# Fitting a helical minibinder to a Sphingomonas antidote protein

This site on the Sphingomonas addiction module antidote protein posed a problem of mixed chemistry: a binder had to cover aromatic and aliphatic side chains while accommodating the charged, mostly acidic groups beside them. The starting point was an 81-residue helical minibinder.

Target sequence: MAIPTTPFDAAKYLTDAESQLELLNEALDTKSAPVVVHAIRTIVRARGIAEPTTKLDIDPTALSEVVAEGPDPTIAATLAVLHGLGFELQARIKSKAT

Starting binder: NKEKVKKFLRRIRAKFKLIEIIIAIDDIKLAIKYLKELIKEIKEFLEEFEEEGFEFDEEDLKDIYSILQQLQIILNELENQ

The binder's first helix lay across target Phe8, Leu23 and Val35, close to the target's acidic Glu18, Glu22 and Glu26. All structures and effects described here are computed predictions, not measurements, and real binding may differ. Every mutation was made in the binder, and each design was compared with the baseline, the best design up to that point.

## 1. R13T+L18I+Y34R

R13T+L18I+Y34R was expected to improve binding. On helix 1, Thr13 kept arginine's contacts with target Phe8 and Tyr13 and added Ala10. Binder Ile18 still met target Glu26 and Ala27 but exchanged Thr30 for the more hydrophobic Leu23 and Val35.

On helix 2, Arg34 retained tyrosine's contact with target Thr30 and gained a salt bridge to target Asp29 and a hydrogen bond to its backbone. Both nonpolar fit and charge pairing may have helped, but their contributions were not separated. All three mutations entered the baseline.

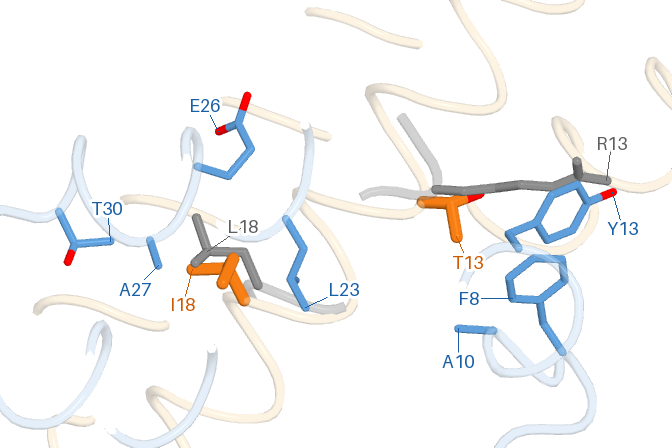
L18I and R13T near target Phe8, Tyr13, Leu23 and Glu26, with old side chains in gray, new ones in orange and target residues in blue. Each close-up shows one of several predicted models, with close polar atoms joined by dashes; the description keeps to bonds found in a majority of the models.

## 2. K15M+F16Y+K17R

The predicted verdict on K15M+F16Y+K17R was greatly reduced binding. On helix 1, Met15 stayed against target Glu26 but lacked lysine's complementary charge. Binder Tyr16 kept target Phe8 and added Ala10, while binder Arg17 reached beyond target Leu23 to Ala10 and Leu14. Bulkier polar groups may have suited this nonpolar patch poorly despite the added contact. The baseline stood.

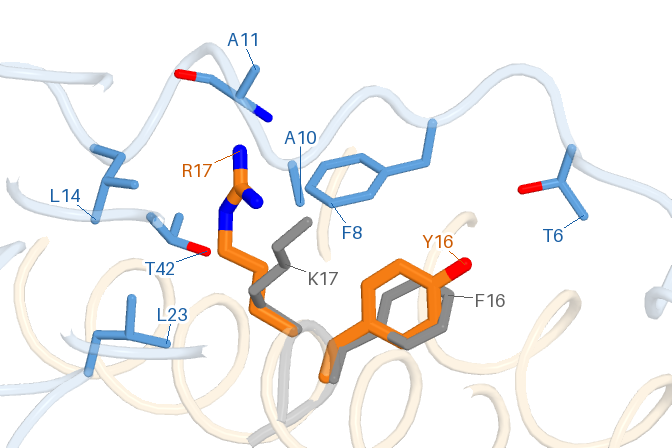
K17R and F16Y beside target Phe8, Ala10, Leu14 and Leu23.

## 3. I22A

With I22A, binding to the target rose, per the model. Ile22 on helix 1 had only grazed target Thr30 and Val35, and alanine made no lasting contact. Elsewhere, binder Ala14 gained contact with target Leu23, binder Leu30 met target Thr30, and binder Arg34 formed a salt bridge with target Glu26. Trimming a marginal side chain probably let its neighbors settle closer. I22A was carried forward.

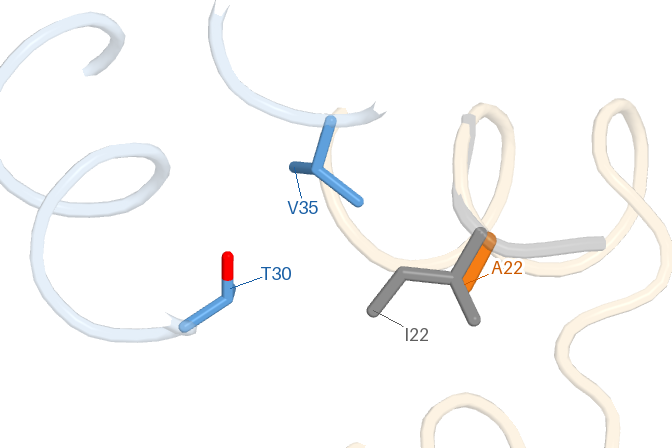
I22A with target Thr30 and Val35.

## 4. T13V+F16W+I21H

T13V+F16W+I21H was expected to weaken binding sharply. On helix 1, Val13 lost target Phe8, and binder Trp16 only brushed that ring. Binder His21 kept target His38 and Ala39 and hydrogen-bonded to Thr42, but gave up Val35. Other binder residues lost their contacts with target Pro7, His38 and Thr42. The new hydrogen bond apparently could not offset the disrupted packing, and the set was dropped.

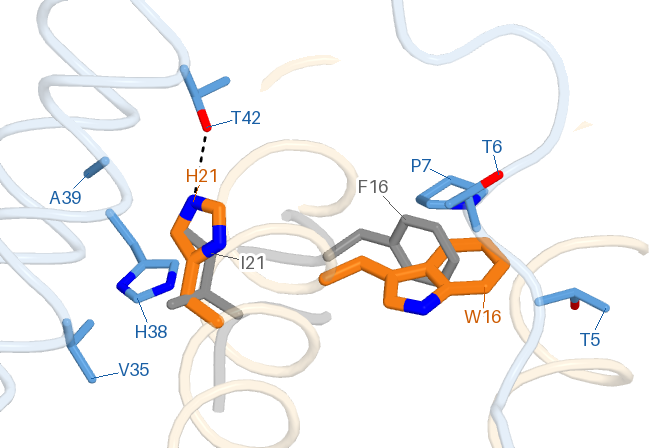
I21H and F16W with target Pro7, Val35, His38, Ala39 and Thr42.

## 5. R11L

The computed verdict on R11L was reduced binding. Arg11 on helix 1 had skimmed target Glu22, and leucine made similarly faint contact with target Glu22 and Glu26. These contacts did not explain the decline, though removing a positive charge near two carboxylates could have cost longer-range attraction. The binder kept Arg11.

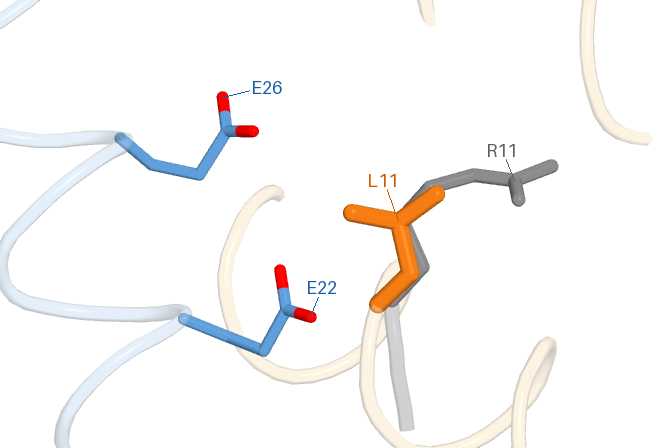
R11L near target Glu22 and Glu26.

## 6. Q69V

When Q69V was tried, modelled binding held about steady. Gln69 on helix 3 had no stable partner, and valine just reached target Ile3. Binder Ser66 gained a hydrogen bond to the backbone of target Thr6. These peripheral contacts seemed to add little, and the mutation was not retained.

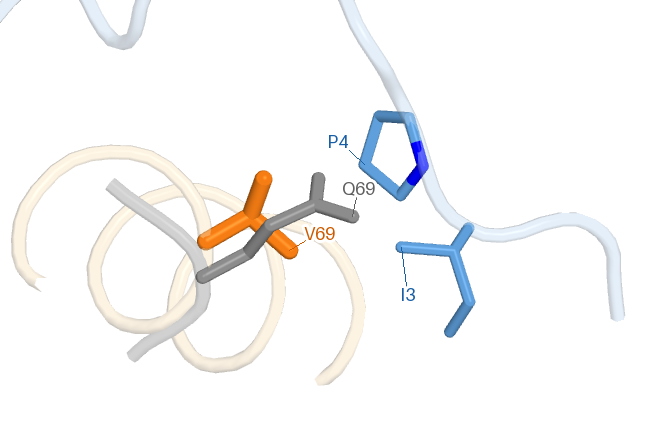
Q69V with target Ile3 and Pro4.

## 7. I25R

I25R was expected to weaken binding. Ile25 on helix 1 had rested against target Pro34 and His38, whereas arginine held only Pro34. A flexible, charged side chain was probably a poorer cover for these rings than a compact hydrophobic one. The baseline kept isoleucine.

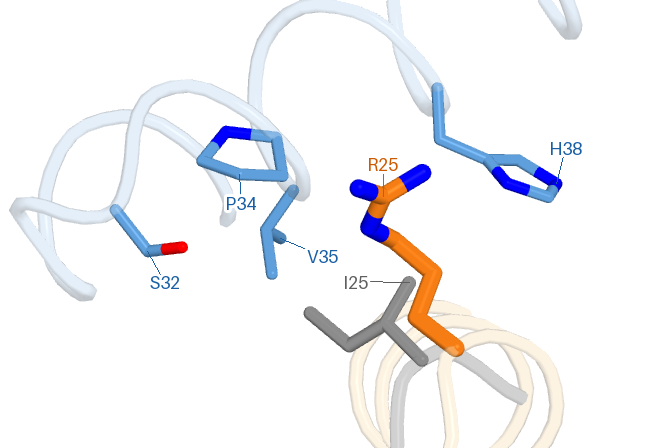
I25R beside target Pro34, Val35 and His38.

## 8. K6Q+R11L+I67V

The model's verdict on K6Q+R11L+I67V was reduced binding. Binder position 6 had no persistent contact before or after, binder Leu11 again grazed target Glu22 and Glu26, and Val67 on helix 3 preserved contact with target Phe8.

Binder Lys15 gained a salt bridge to target Glu26, and binder Gln70 a hydrogen bond to the backbone of target Thr6. However, binder Glu59 and Asp63 lost, respectively, a salt bridge to target Lys12 and packing against target Tyr13. R11L, unfavorable alone, was a plausible cause. None of the mutations was kept.

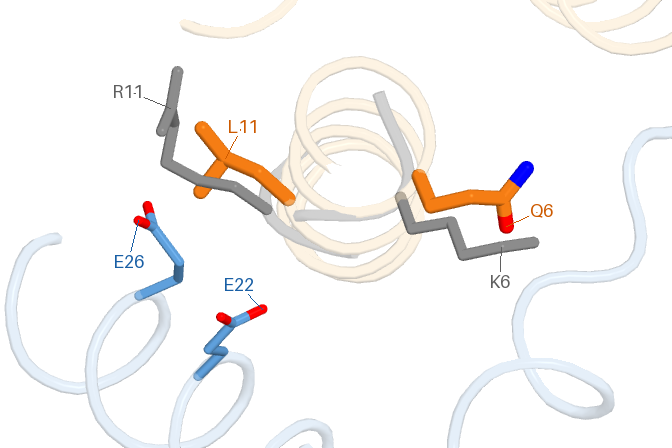
R11L and K6Q with target Glu22 and Glu26.

## 9. K15L+I25V+E59K

With K15L+I25V+E59K, predicted binding dropped. Binder Leu15 still met target Glu26, and binder Val25 still covered target Pro34 and His38. On helix 3, E59K broke the salt bridge to target Lys12, and binder Asp63 lost its own bridge to that lysine and its contact with target Phe8. Binder Arg11 replaced Arg34 in pairing with target Glu26. The charge reversal was a likely contributor, though it was not isolated. The baseline was unchanged.

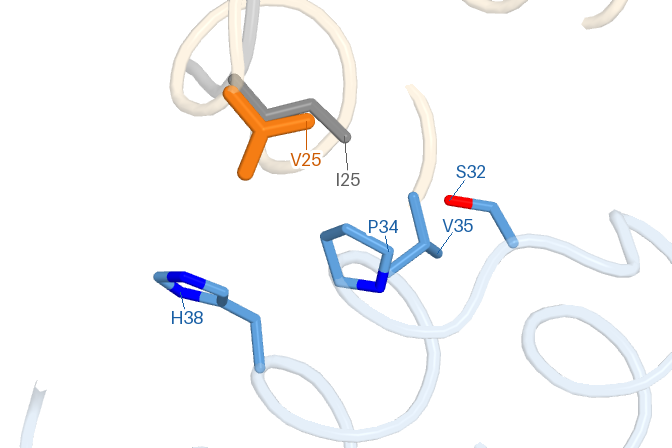
I25V beside target Pro34, Val35 and His38.

## 10. R10E+E59K+S66E

R10E+E59K+S66E was expected to weaken binding. Arg10 on helix 1 had formed a salt bridge with target Glu18, hydrogen-bonded to Ser19 and lain against Glu22; glutamate only brushed target Tyr13 and Glu22. Binder Lys59 lost target Lys12, and binder Glu66 lost serine's faint contact with target Phe8. Elsewhere, packing shifted toward target Ile3 and Thr6 and thinned at Ala10, Tyr13 and Leu23. Both reversals plausibly introduced repulsion, and the set was discarded.

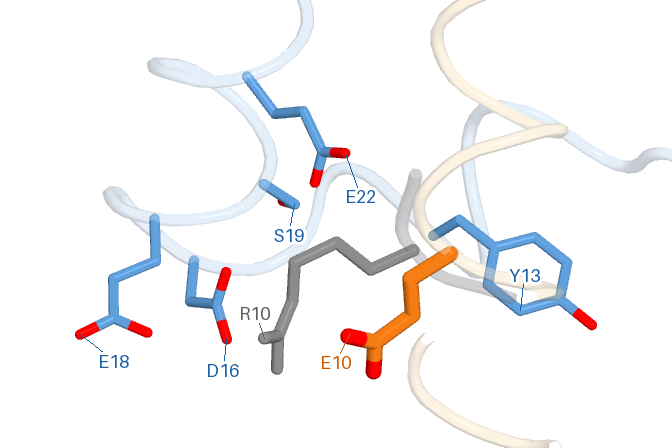
R10E near target Tyr13, Glu18, Ser19 and Glu22.

## 11. S66N

The predicted verdict on S66N was essentially unchanged binding. This helix 3 position traded a glancing contact with target Phe8 for equally light ones with Thr5 and Thr6. Either small polar residue seemed acceptable at this edge, and serine stayed.

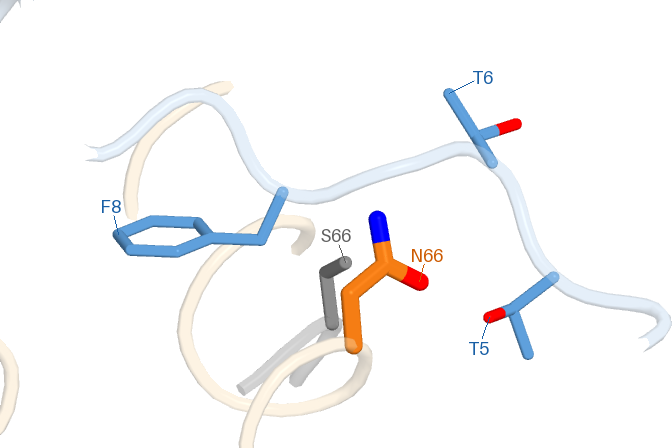
S66N with target Thr5, Thr6 and Phe8.

## 12. I67V

When I67V was tried alone, binding held roughly level, per the model. Valine, like isoleucine, sat against target Phe8, suggesting that the extra carbon on helix 3 was dispensable. The baseline retained Ile67.

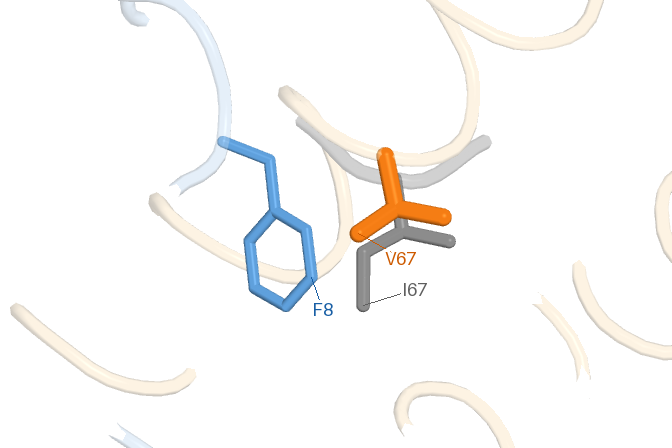
I67V beside target Phe8.

## 13. S66P+I67V+Q69H

S66P+I67V+Q69H was expected to weaken binding. Binder Pro66 and His69 had no stable partners, while binder Val67 touched target Pro7 as well as Phe8. Binder Phe16 moved from target Phe8 to Thr6, and binder Glu59 and Asp63 lost their salt bridges to target Lys12. New polar links to target Glu26 and the Thr5 backbone did not appear to compensate. Since I67V alone was neutral, distortion of helix 3 by proline was a reasonable suspect. The design was set aside.

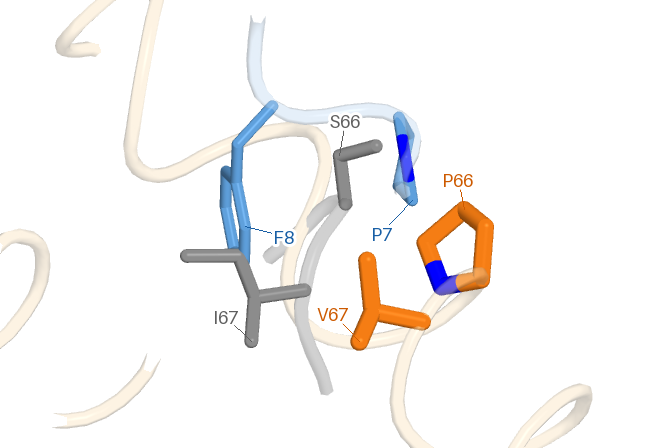
I67V and S66P with target Pro7 and Phe8.

## 14. I25K+R34L+Q69S

The computed verdict on I25K+R34L+Q69S was severely reduced binding. Binder Lys25 kept target His38 but lost Pro34 and brought a positive charge near target Arg41. Binder Leu34 gave up the salt bridges to target Glu26 and Asp29 and scarcely reached Thr30. Binder position 69 remained unengaged, and binder Asp63 lost its packing against target Tyr13. Added repulsion and lost attraction probably compounded each other. The baseline stood.

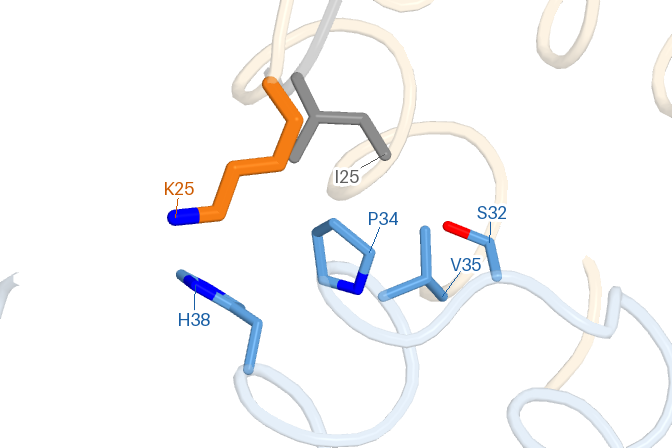
I25K near target Pro34, Val35 and His38.

## 15. R10V

With R10V, predicted binding held about steady. Valine kept contact with target Ser19 but lost the hydrogen bond to it, the salt bridge to target Glu18 and the packing against Glu22. Those interactions apparently brought little net benefit, perhaps because water competes for such polar groups. The binder kept Arg10.

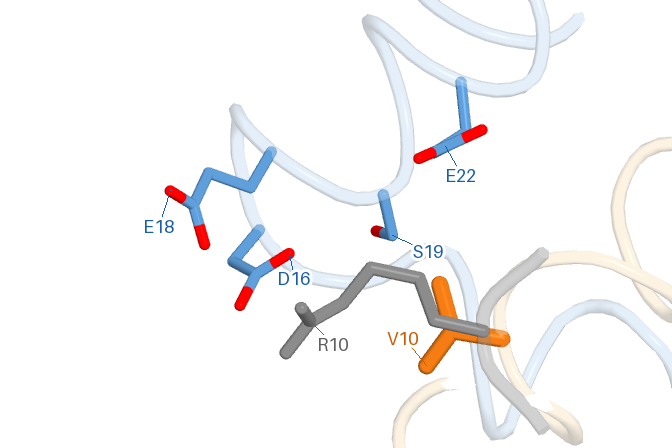
R10V with target Glu18, Ser19 and Glu22.

## 16. R10T+D63Q+Q70I

R10T+D63Q+Q70I was expected to weaken binding. Binder Thr10 touched only target Ser19, as the tolerated valine had, and binder Ile70 preserved contact with target Pro7. Asp63 on helix 3 had contacted target Phe8, hydrogen-bonded to Tyr13 and paired with Lys12; glutamine merely grazed Tyr13.

Binder Glu59 also lost target Lys12, and binder Thr13 lost target Phe8, although other residues gained contacts with target Ile3, Phe8 and Glu26. D63Q was the likeliest cause, but was not tested alone. The mutations were not adopted.

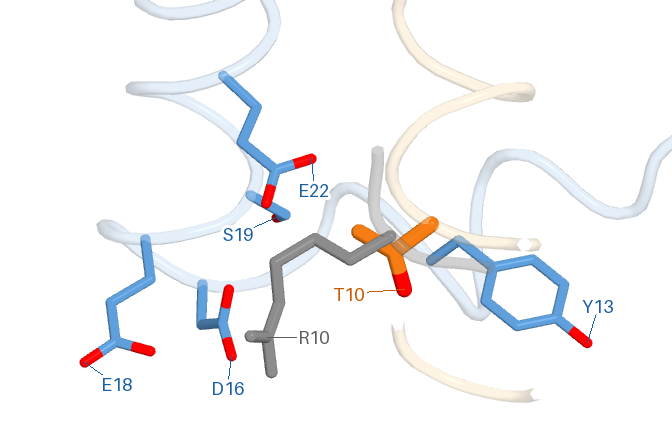
R10T near target Tyr13, Glu18, Ser19 and Glu22.

## The resulting binder and the site's preferences

Design 3, carrying R13T+L18I+I22A+Y34R, was the best overall, with a confidently modelled interface and better predicted binding than the start.

Final binder: NKEKVKKFLRRITAKFKIIEIAIAIDDIKLAIKRLKELIKEIKEFLEEFEEEGFEFDEEDLKDIYSILQQLQIILNELENQ

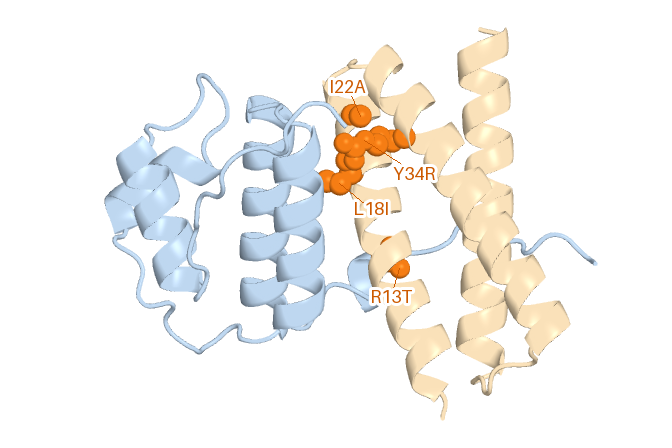
The final complex, with the target in pale blue, the binder in pale orange and side chains that differ from the start as orange spheres.

The predictions favored compact side chains along binder helix 1: Thr13 against target Phe8, Ala10 and Tyr13, and hydrophobic Ile18, Ile21 and Ile25 over the target surface formed by Leu23, Pro34, Val35 and His38. Binder Phe16 and Lys17 completed this face, with a small residue preferred at position 22.

Around that core, they favored complementary charge: binder Arg34 toward target Glu26 and Asp29, binder Arg11 near target Glu22, and binder Glu59 and Asp63 toward target Lys12. Binder positions 10, 66, 67 and 69 tolerated the single substitutions tried.

The predictions disfavored positive charge at binder position 25 and leucine at 11. On the less direct evidence of combined mutations, they also argued against charge reversals at 10 and 59, larger residues at 16 and 17, histidine at 21, loss of the charges at 34 and 63, and proline in helix 3.